Side-chain swaps in a minibinder against a Bacillaceae GGDEF domain-containing protein

The target was a GGDEF domain-containing protein from Bacillaceae, possibly represented by only part of its full chain. Its binding site comprised an exposed strand edge, a largely hydrophobic helical face beside it, and a further nonpolar patch bordered by loops.

Target sequence: MPLTEKANIGSYLGVPVFYQNGEVYGTLCAMDSKPSTYSPEAVKALENLSQLFAYVLDLEAKATKDQLTGLYNRHFLYQLFDEKITLDKTAKGTLMFLDLDGFKAVNDKYGHELGDIVLKEVAHRIRKCLPENGIGVRLGGDEFVLLFPELANKNKIEQHAREILEIMSSWQIYEHQLALSTSIGITIYPEDETRIRTLLKYADAAMYQAKEHGKNCYRFF

Starting binder sequence (65 residues): MLILYIQRKGFFYYIELRLEGLKLRVRLPETIDLEKLIEQIAEEMGKKYRITIDENGRWIIIFTN

The binder's third strand paired with the target's strand edge, while its helix lay against the helical face. Each trial applied swaps to the best binder so far, termed the baseline. All structures and outcomes were computational predictions, and none was tested experimentally.

Trial 1. Relative to the baseline, p.Ile41Phe with p.Met45Trp made the predicted interaction far weaker. In the binder's helix, Ile41 had packed against target Leu49 and Phe53, and Met45 against target Ala45 and Leu49. The variant could not be placed reliably, so crowding between the helices by the larger aromatic rings was only an inference. Neither swap was kept.

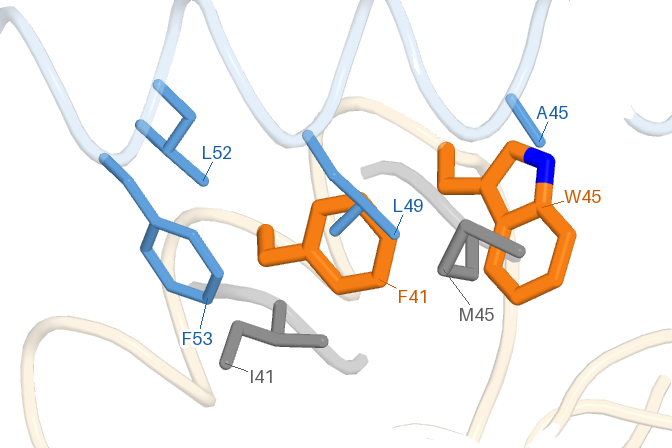
Swaps p.Ile41Phe and p.Met45Trp near target Ala45, Leu49, Leu52 and Phe53, with old side chains gray, new ones orange and target residues blue. Here and below, any dashes link polar atoms that lie close in one sampled model; the text counts only contacts that most of the models share.

Trial 2. In this binder, p.Val26Trp with p.Ile32Asn greatly reduced predicted binding. Binder Val26, on the third strand, had contacted target Tyr25 and Phe53, and binder loop residue Ile32 had rested on target Val56 and Glu60. No dependable binding mode emerged. Excess bulk at 26 or lost nonpolar surface at 32 may have been responsible, and the baseline stood.

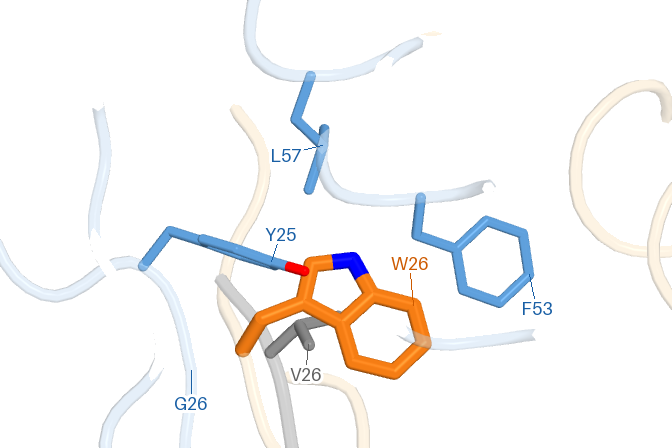
Swap p.Val26Trp with target Tyr25, Gly26, Phe53 and Leu57.

Trial 3. The pair p.Lys23Glu and p.Ile32Arg gave a worse predicted binder and was dropped. On the third strand, binder Glu23 kept the backbone hydrogen bond to target Cys29 but no longer packed against it. Binder Arg32 formed a salt bridge with target Glu60, while binder Thr31 lost its hydrogen bond to that glutamate and its contact with target Phe76. The new charge pair may thus have displaced useful interactions.

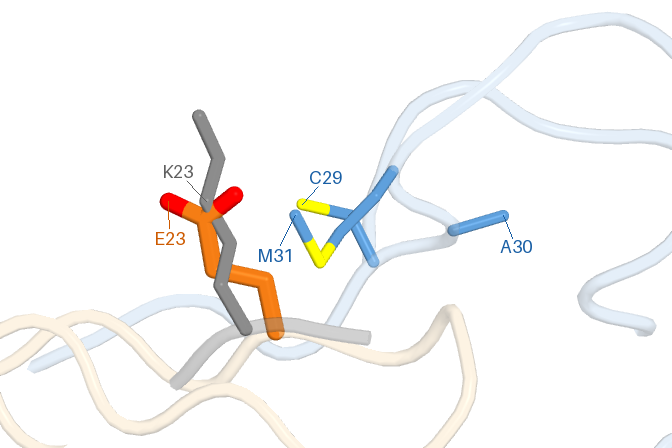
Swap p.Lys23Glu with target Cys29, Ala30 and Met31.

Trial 4. The effect of p.Leu22His with p.Ile41Leu on computed affinity was strongly detrimental. Binder Leu22, on the third strand, had sat among target Tyr38, Ala42, Val43 and Leu46. A polar imidazole would plausibly suit this hydrophobic pocket poorly, but the variant yielded no trustworthy complex, and the helix swap could also have contributed. Both were discarded.

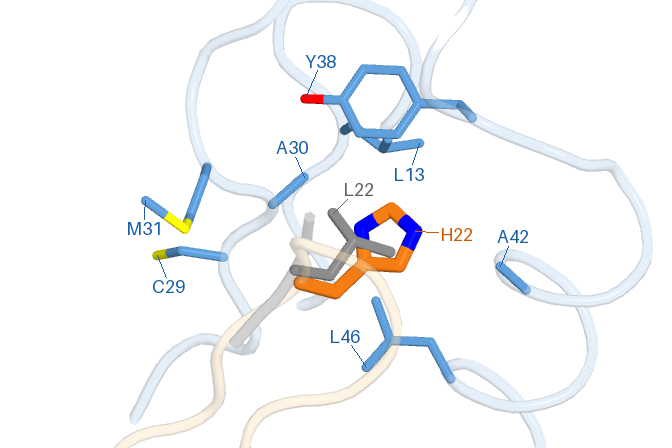
Swap p.Leu22His with target residues including Tyr38, Ala42 and Leu46.

Trial 5. Compared with the baseline, p.Lys23Val with p.Glu30Ala made the modelled interaction far stronger. Binder Val23 retained the backbone bond to target Cys29 and the packing against target Met31. Binder loop residue 30 gave up its contact with target Lys84 and only grazed target Leu80, against which binder Thr31 now packed. Valine's preference for strands or a better seated loop could have explained the gain. Both swaps entered the baseline.

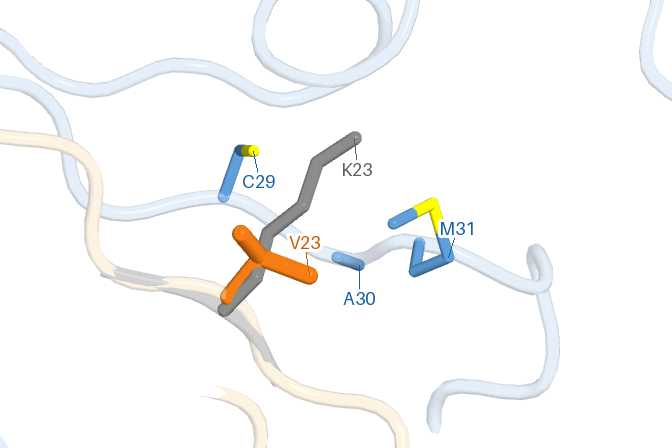
Swap p.Lys23Val with target Cys29, Ala30 and Met31.

Trial 6. Introducing p.Glu20Ile with p.Leu22Met sharply reduced predicted binding. Binder loop residue 20 still touched target Ala42, but isoleucine could not maintain the hydrogen bond to target Ser39. Binder Met22 met the same pocket residues as leucine had. These modest contact changes did not readily explain so large a loss, and the pair was dropped.

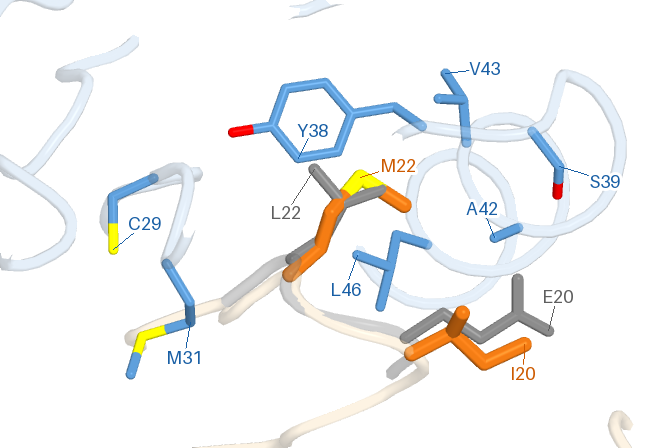
Swaps p.Leu22Met and p.Glu20Ile with target residues including Tyr38, Ser39, Ala42 and Leu46.

Trial 7. The pair p.Gly10His and p.Leu19Tyr gave a better predicted binder. Where glycine had made no persistent contact, binder loop residue His10 packed against target Pro149 and Glu150 and hydrogen-bonded to the latter. On the second strand, binder Tyr19 reached target Ala45 as well as Ala42 and Leu46. Binder Glu20 lost its bond to target Ser39, suggesting that this bond was dispensable. Both swaps were carried forward.

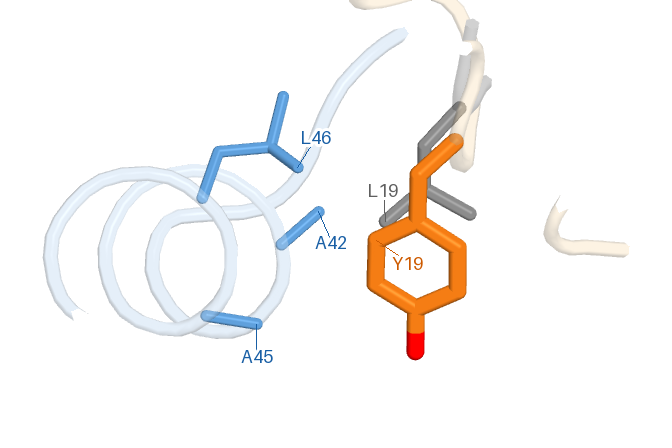
Swap p.Leu19Tyr with target Ala42, Ala45 and Leu46.

Trial 8. For p.Glu20Asp with p.Gln40Met, essentially no effect on affinity was predicted. Binder Asp20 preserved the contact with target Ala42, while Met40, in the binder's helix, extended beyond target Leu52 to Tyr55 and Val56. The wider hydrophobic contact brought no evident net benefit, and the baseline was retained.

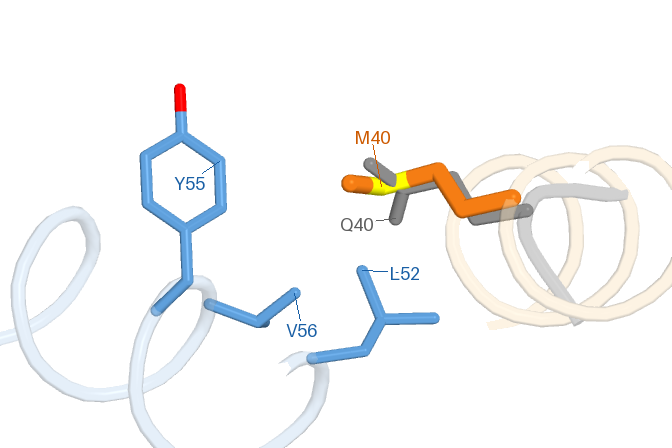
Swap p.Gln40Met with target Leu52, Tyr55 and Val56.

Trial 9. Relative to the baseline, p.Phe12Leu with p.Thr31Val made the predicted interaction much weaker. Binder Phe12, on the second strand, had lain against target Asn133 and Ile135, whereas the smaller leucine found no lasting partner. Binder Val31 kept threonine's packing against target Phe76, Gln79 and Leu80 but lacked its hydroxyl, and the hydrogen bond to target Glu60 disappeared. Either loss could have mattered, and neither swap was kept.

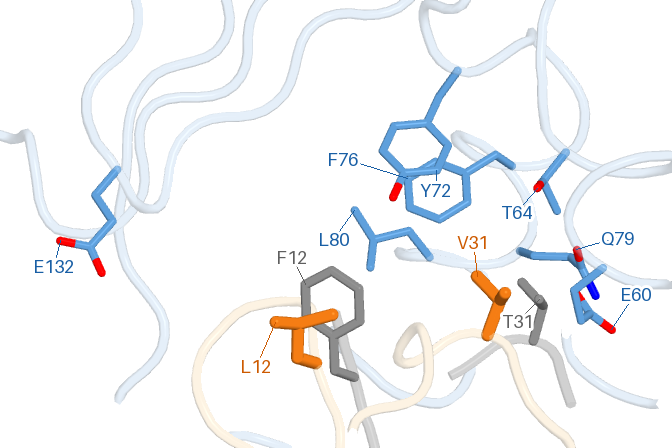
Swaps p.Thr31Val and p.Phe12Leu with target residues including Glu60, Phe76, Gln79 and Leu80.

Trial 10. In this binder, p.Ile32Ser with p.Glu44Lys greatly reduced computed binding. Binder Ser32 exchanged packing against target Val56 and Glu60 for a hydrogen bond to Glu60, while binder Thr31 lost its own bond there and binder Pro29 left target Leu57. In the binder's helix, Lys44 touched target Asn48 and Leu52 in addition to Leu49. The added contacts apparently did not compensate for the disturbed loop, and the baseline stood.

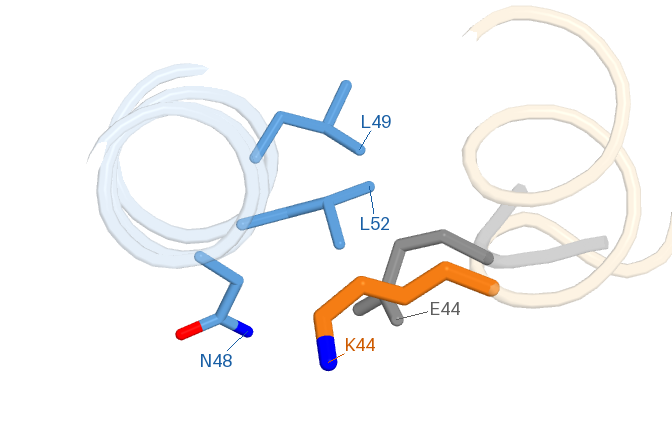
Swap p.Glu44Lys with target Asn48, Leu49 and Leu52.

Trial 11. The pair p.Arg8Lys and p.Leu37Ala gave a far worse predicted binder and was discarded. On the binder's first strand, Arg8 had only brushed target Leu80, whereas Lys8 lay against target Lys84. Shortening binder helix residue 37 removed its contact with target Phe53, and binder Glu44 also left target Leu49. Lost hydrophobic packing and the approach of like charges were both plausible costs.

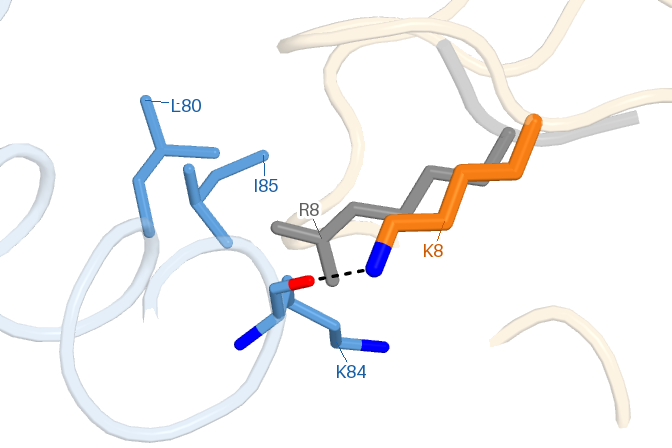
Swap p.Arg8Lys with target Leu80, Lys84 and Ile85.

Trial 12. The effect of p.His10Asn with p.Tyr19Leu on predicted affinity was negligible. Binder Asn10 still contacted target Pro149 and hydrogen-bonded to target Glu150, while the restored binder Leu19 no longer reached target Ala45. Because this variant differed from the trial 5 design only at position 10, the gain in trial 7 probably owed more to a polar side chain there than to tyrosine. The baseline kept His10 and Tyr19.

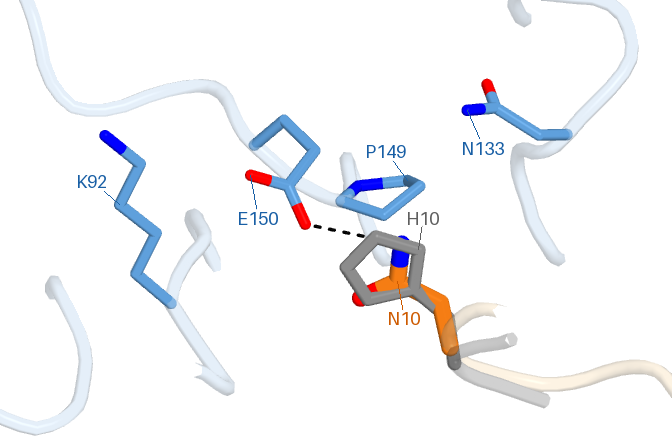
Swap p.His10Asn with target Lys92, Asn133, Pro149 and Glu150.

Trial 13. Against the baseline, p.Phe12Ile with p.Val23Ile made the modelled interaction far weaker. Binder Ile23 reproduced valine's contacts, but binder Ile12, like leucine earlier, failed to engage target Asn133 and Ile135. Binder Arg27 also lost its hydrogen bond to the backbone of target Glu132. This pointed to a need for the aromatic ring at 12, without isolating it. The pair was dropped.

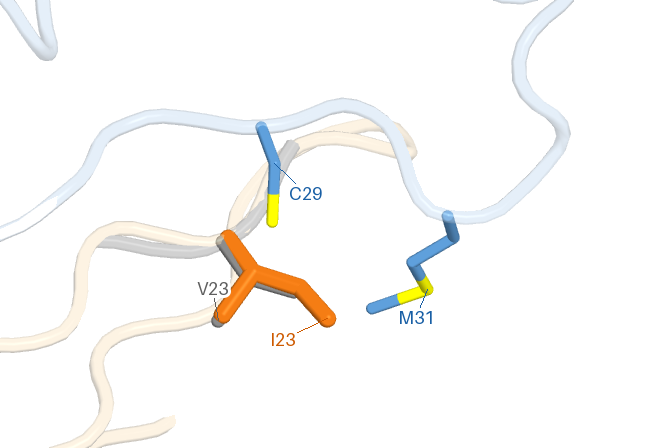
Swap p.Val23Ile with target Cys29 and Met31.

Trial 14. Combining p.Leu22Val with p.Ile41Leu reduced predicted binding. Binder Val22 stayed in its pocket, touching target Leu28 instead of target Ala30. Binder Leu41 kept target Phe53 but shifted from target Leu49 to Leu52, and binder Met45 lost target Ala45. Since both swaps preserved hydrophobic character, side-chain shape appeared to matter. Neither was adopted.

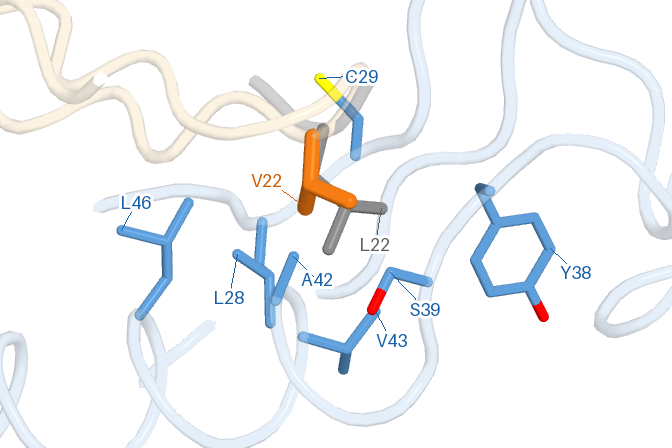
Swap p.Leu22Val with target residues including Leu28, Tyr38, Val43 and Leu46.

Trial 15. The pair p.Arg8Lys and p.Ile32Phe gave a much worse predicted binder. Binder Lys8 made only glancing contact with target Lys84 and Ile85. Binder Phe32 kept target Val56 and Glu60 and added target Leu57, which binder Pro29 ceased to touch. The ring may have displaced the proline, although p.Arg8Lys, shared with trial 11, could also have been costly. The baseline was unchanged.

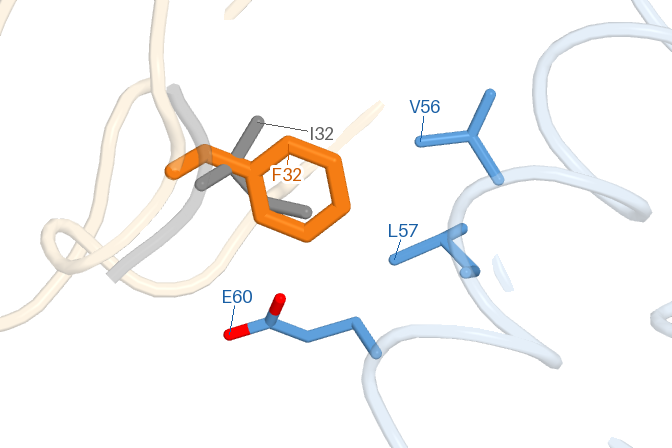
Swap p.Ile32Phe with target Val56, Leu57 and Glu60.

Trial 16. The effect of p.Leu22Gln with p.Ala30Gly on computed affinity was detrimental. Binder Gln22 retained target Val43 but lost target Ala30, Tyr38, Ala42 and Leu46, consistent with a polar amide fitting a nonpolar pocket poorly. Binder Gly30 skimmed target Leu80 as alanine had, though it may have loosened the loop. Neither swap was kept.

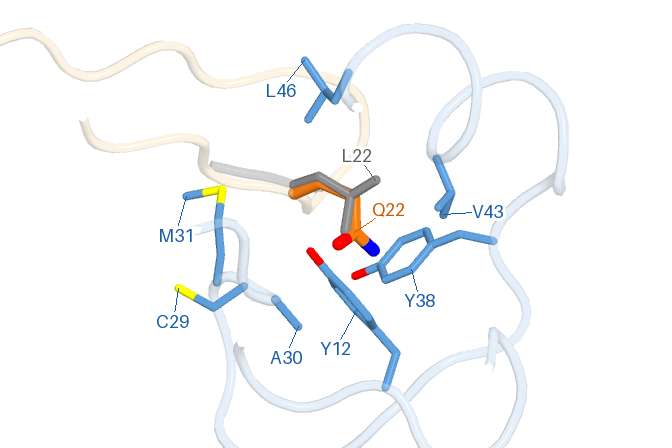
Swap p.Leu22Gln with target residues including Ala30, Tyr38, Val43 and Leu46.

Trial 17. Relative to the baseline, p.Phe11Arg with p.Leu24Phe made the predicted interaction far weaker. Binder loop residue Phe11 had nestled among target Leu80, Phe81, Ile135, Leu147 and Pro149. Arginine scarcely reached Ile135, and neighboring binder His10 lost its contacts. On the third strand, binder Phe24 added target Gly26 and Thr27, and elsewhere binder Arg8 gained a salt bridge to target Glu83. Vacating the hydrophobic patch probably outweighed these additions, and the pair was discarded.

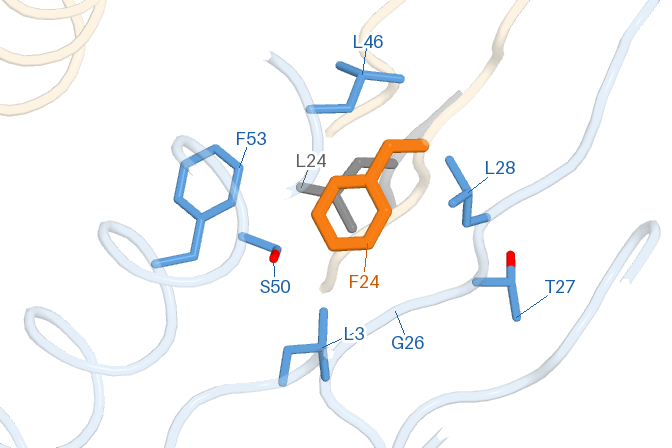
Swap p.Leu24Phe with target residues including Gly26, Thr27, Leu28, Ser50 and Phe53.

Trial 18. In this binder, p.Phe11Met with p.Gly21Tyr greatly reduced modelled binding. Binder Met11 kept target Leu80 and Ile135 but missed Phe81, Leu147 and Pro149, and binder Phe12 lost target Asn133. Binder Tyr21 preserved the backbone bond to target Met31 and added contact with target Thr37. Methionine may have underfilled the patch, or replacing glycine may have strained its loop. The baseline stood.

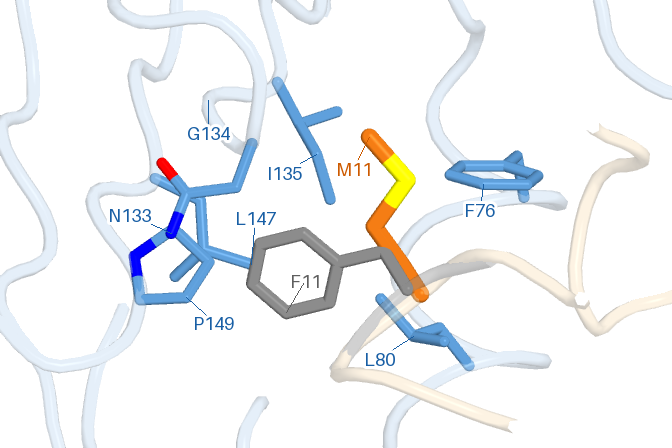
Swap p.Phe11Met with target residues including Leu80, Ile135, Leu147 and Pro149.

The best design overall was that of trial 7, carrying p.Gly10His, p.Leu19Tyr, p.Lys23Val and p.Glu30Ala. It was predicted to bind far better than the starting design, with a confidently modelled interface.

Final binder sequence: MLILYIQRKHFFYYIELRYEGLVLRVRLPATIDLEKLIEQIAEEMGKKYRITIDENGRWIIIFTN

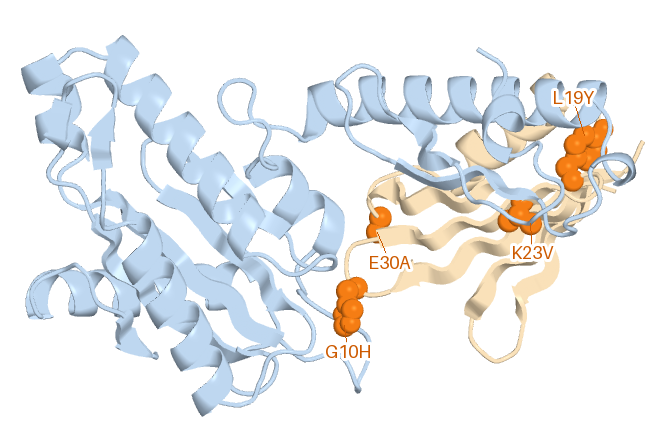
The final complex, with the target pale blue, the binder pale orange and side chains differing from the start as orange spheres.

Taken together, the predictions favored a binder whose backbone at 21, 23, 25 and 27 paired with target Met31, Cys29, Thr27 and Tyr25, flanked by closely fitted hydrophobic side chains. These included binder Leu22 in the pocket by target Tyr38, binder Phe11 and Phe12 around target Ile135, and binder Ile32 against target Val56. Nonaromatic hydrophobic residues at binder 24, 26, 37, 41 and 45 covered the helical face around target Leu49 and Phe53. The favored polar contacts were binder Thr31 to target Glu60, and histidine or asparagine at binder 10 to target Glu150. Binder Val23 and Ala30 were favored as a pair, while positions 19, 20 and 40 tolerated some variation.

Because swaps came in pairs, these individual preferences remained inferences. The predictions disfavored variants that removed the rings at binder 11 or 12, replaced binder Leu22 or Ile32, shortened binder Leu37, or placed large aromatics at binder 26, 41 and 45. New salt bridges and hydrogen bonds did not rescue predicted binding when established packing was lost alongside them.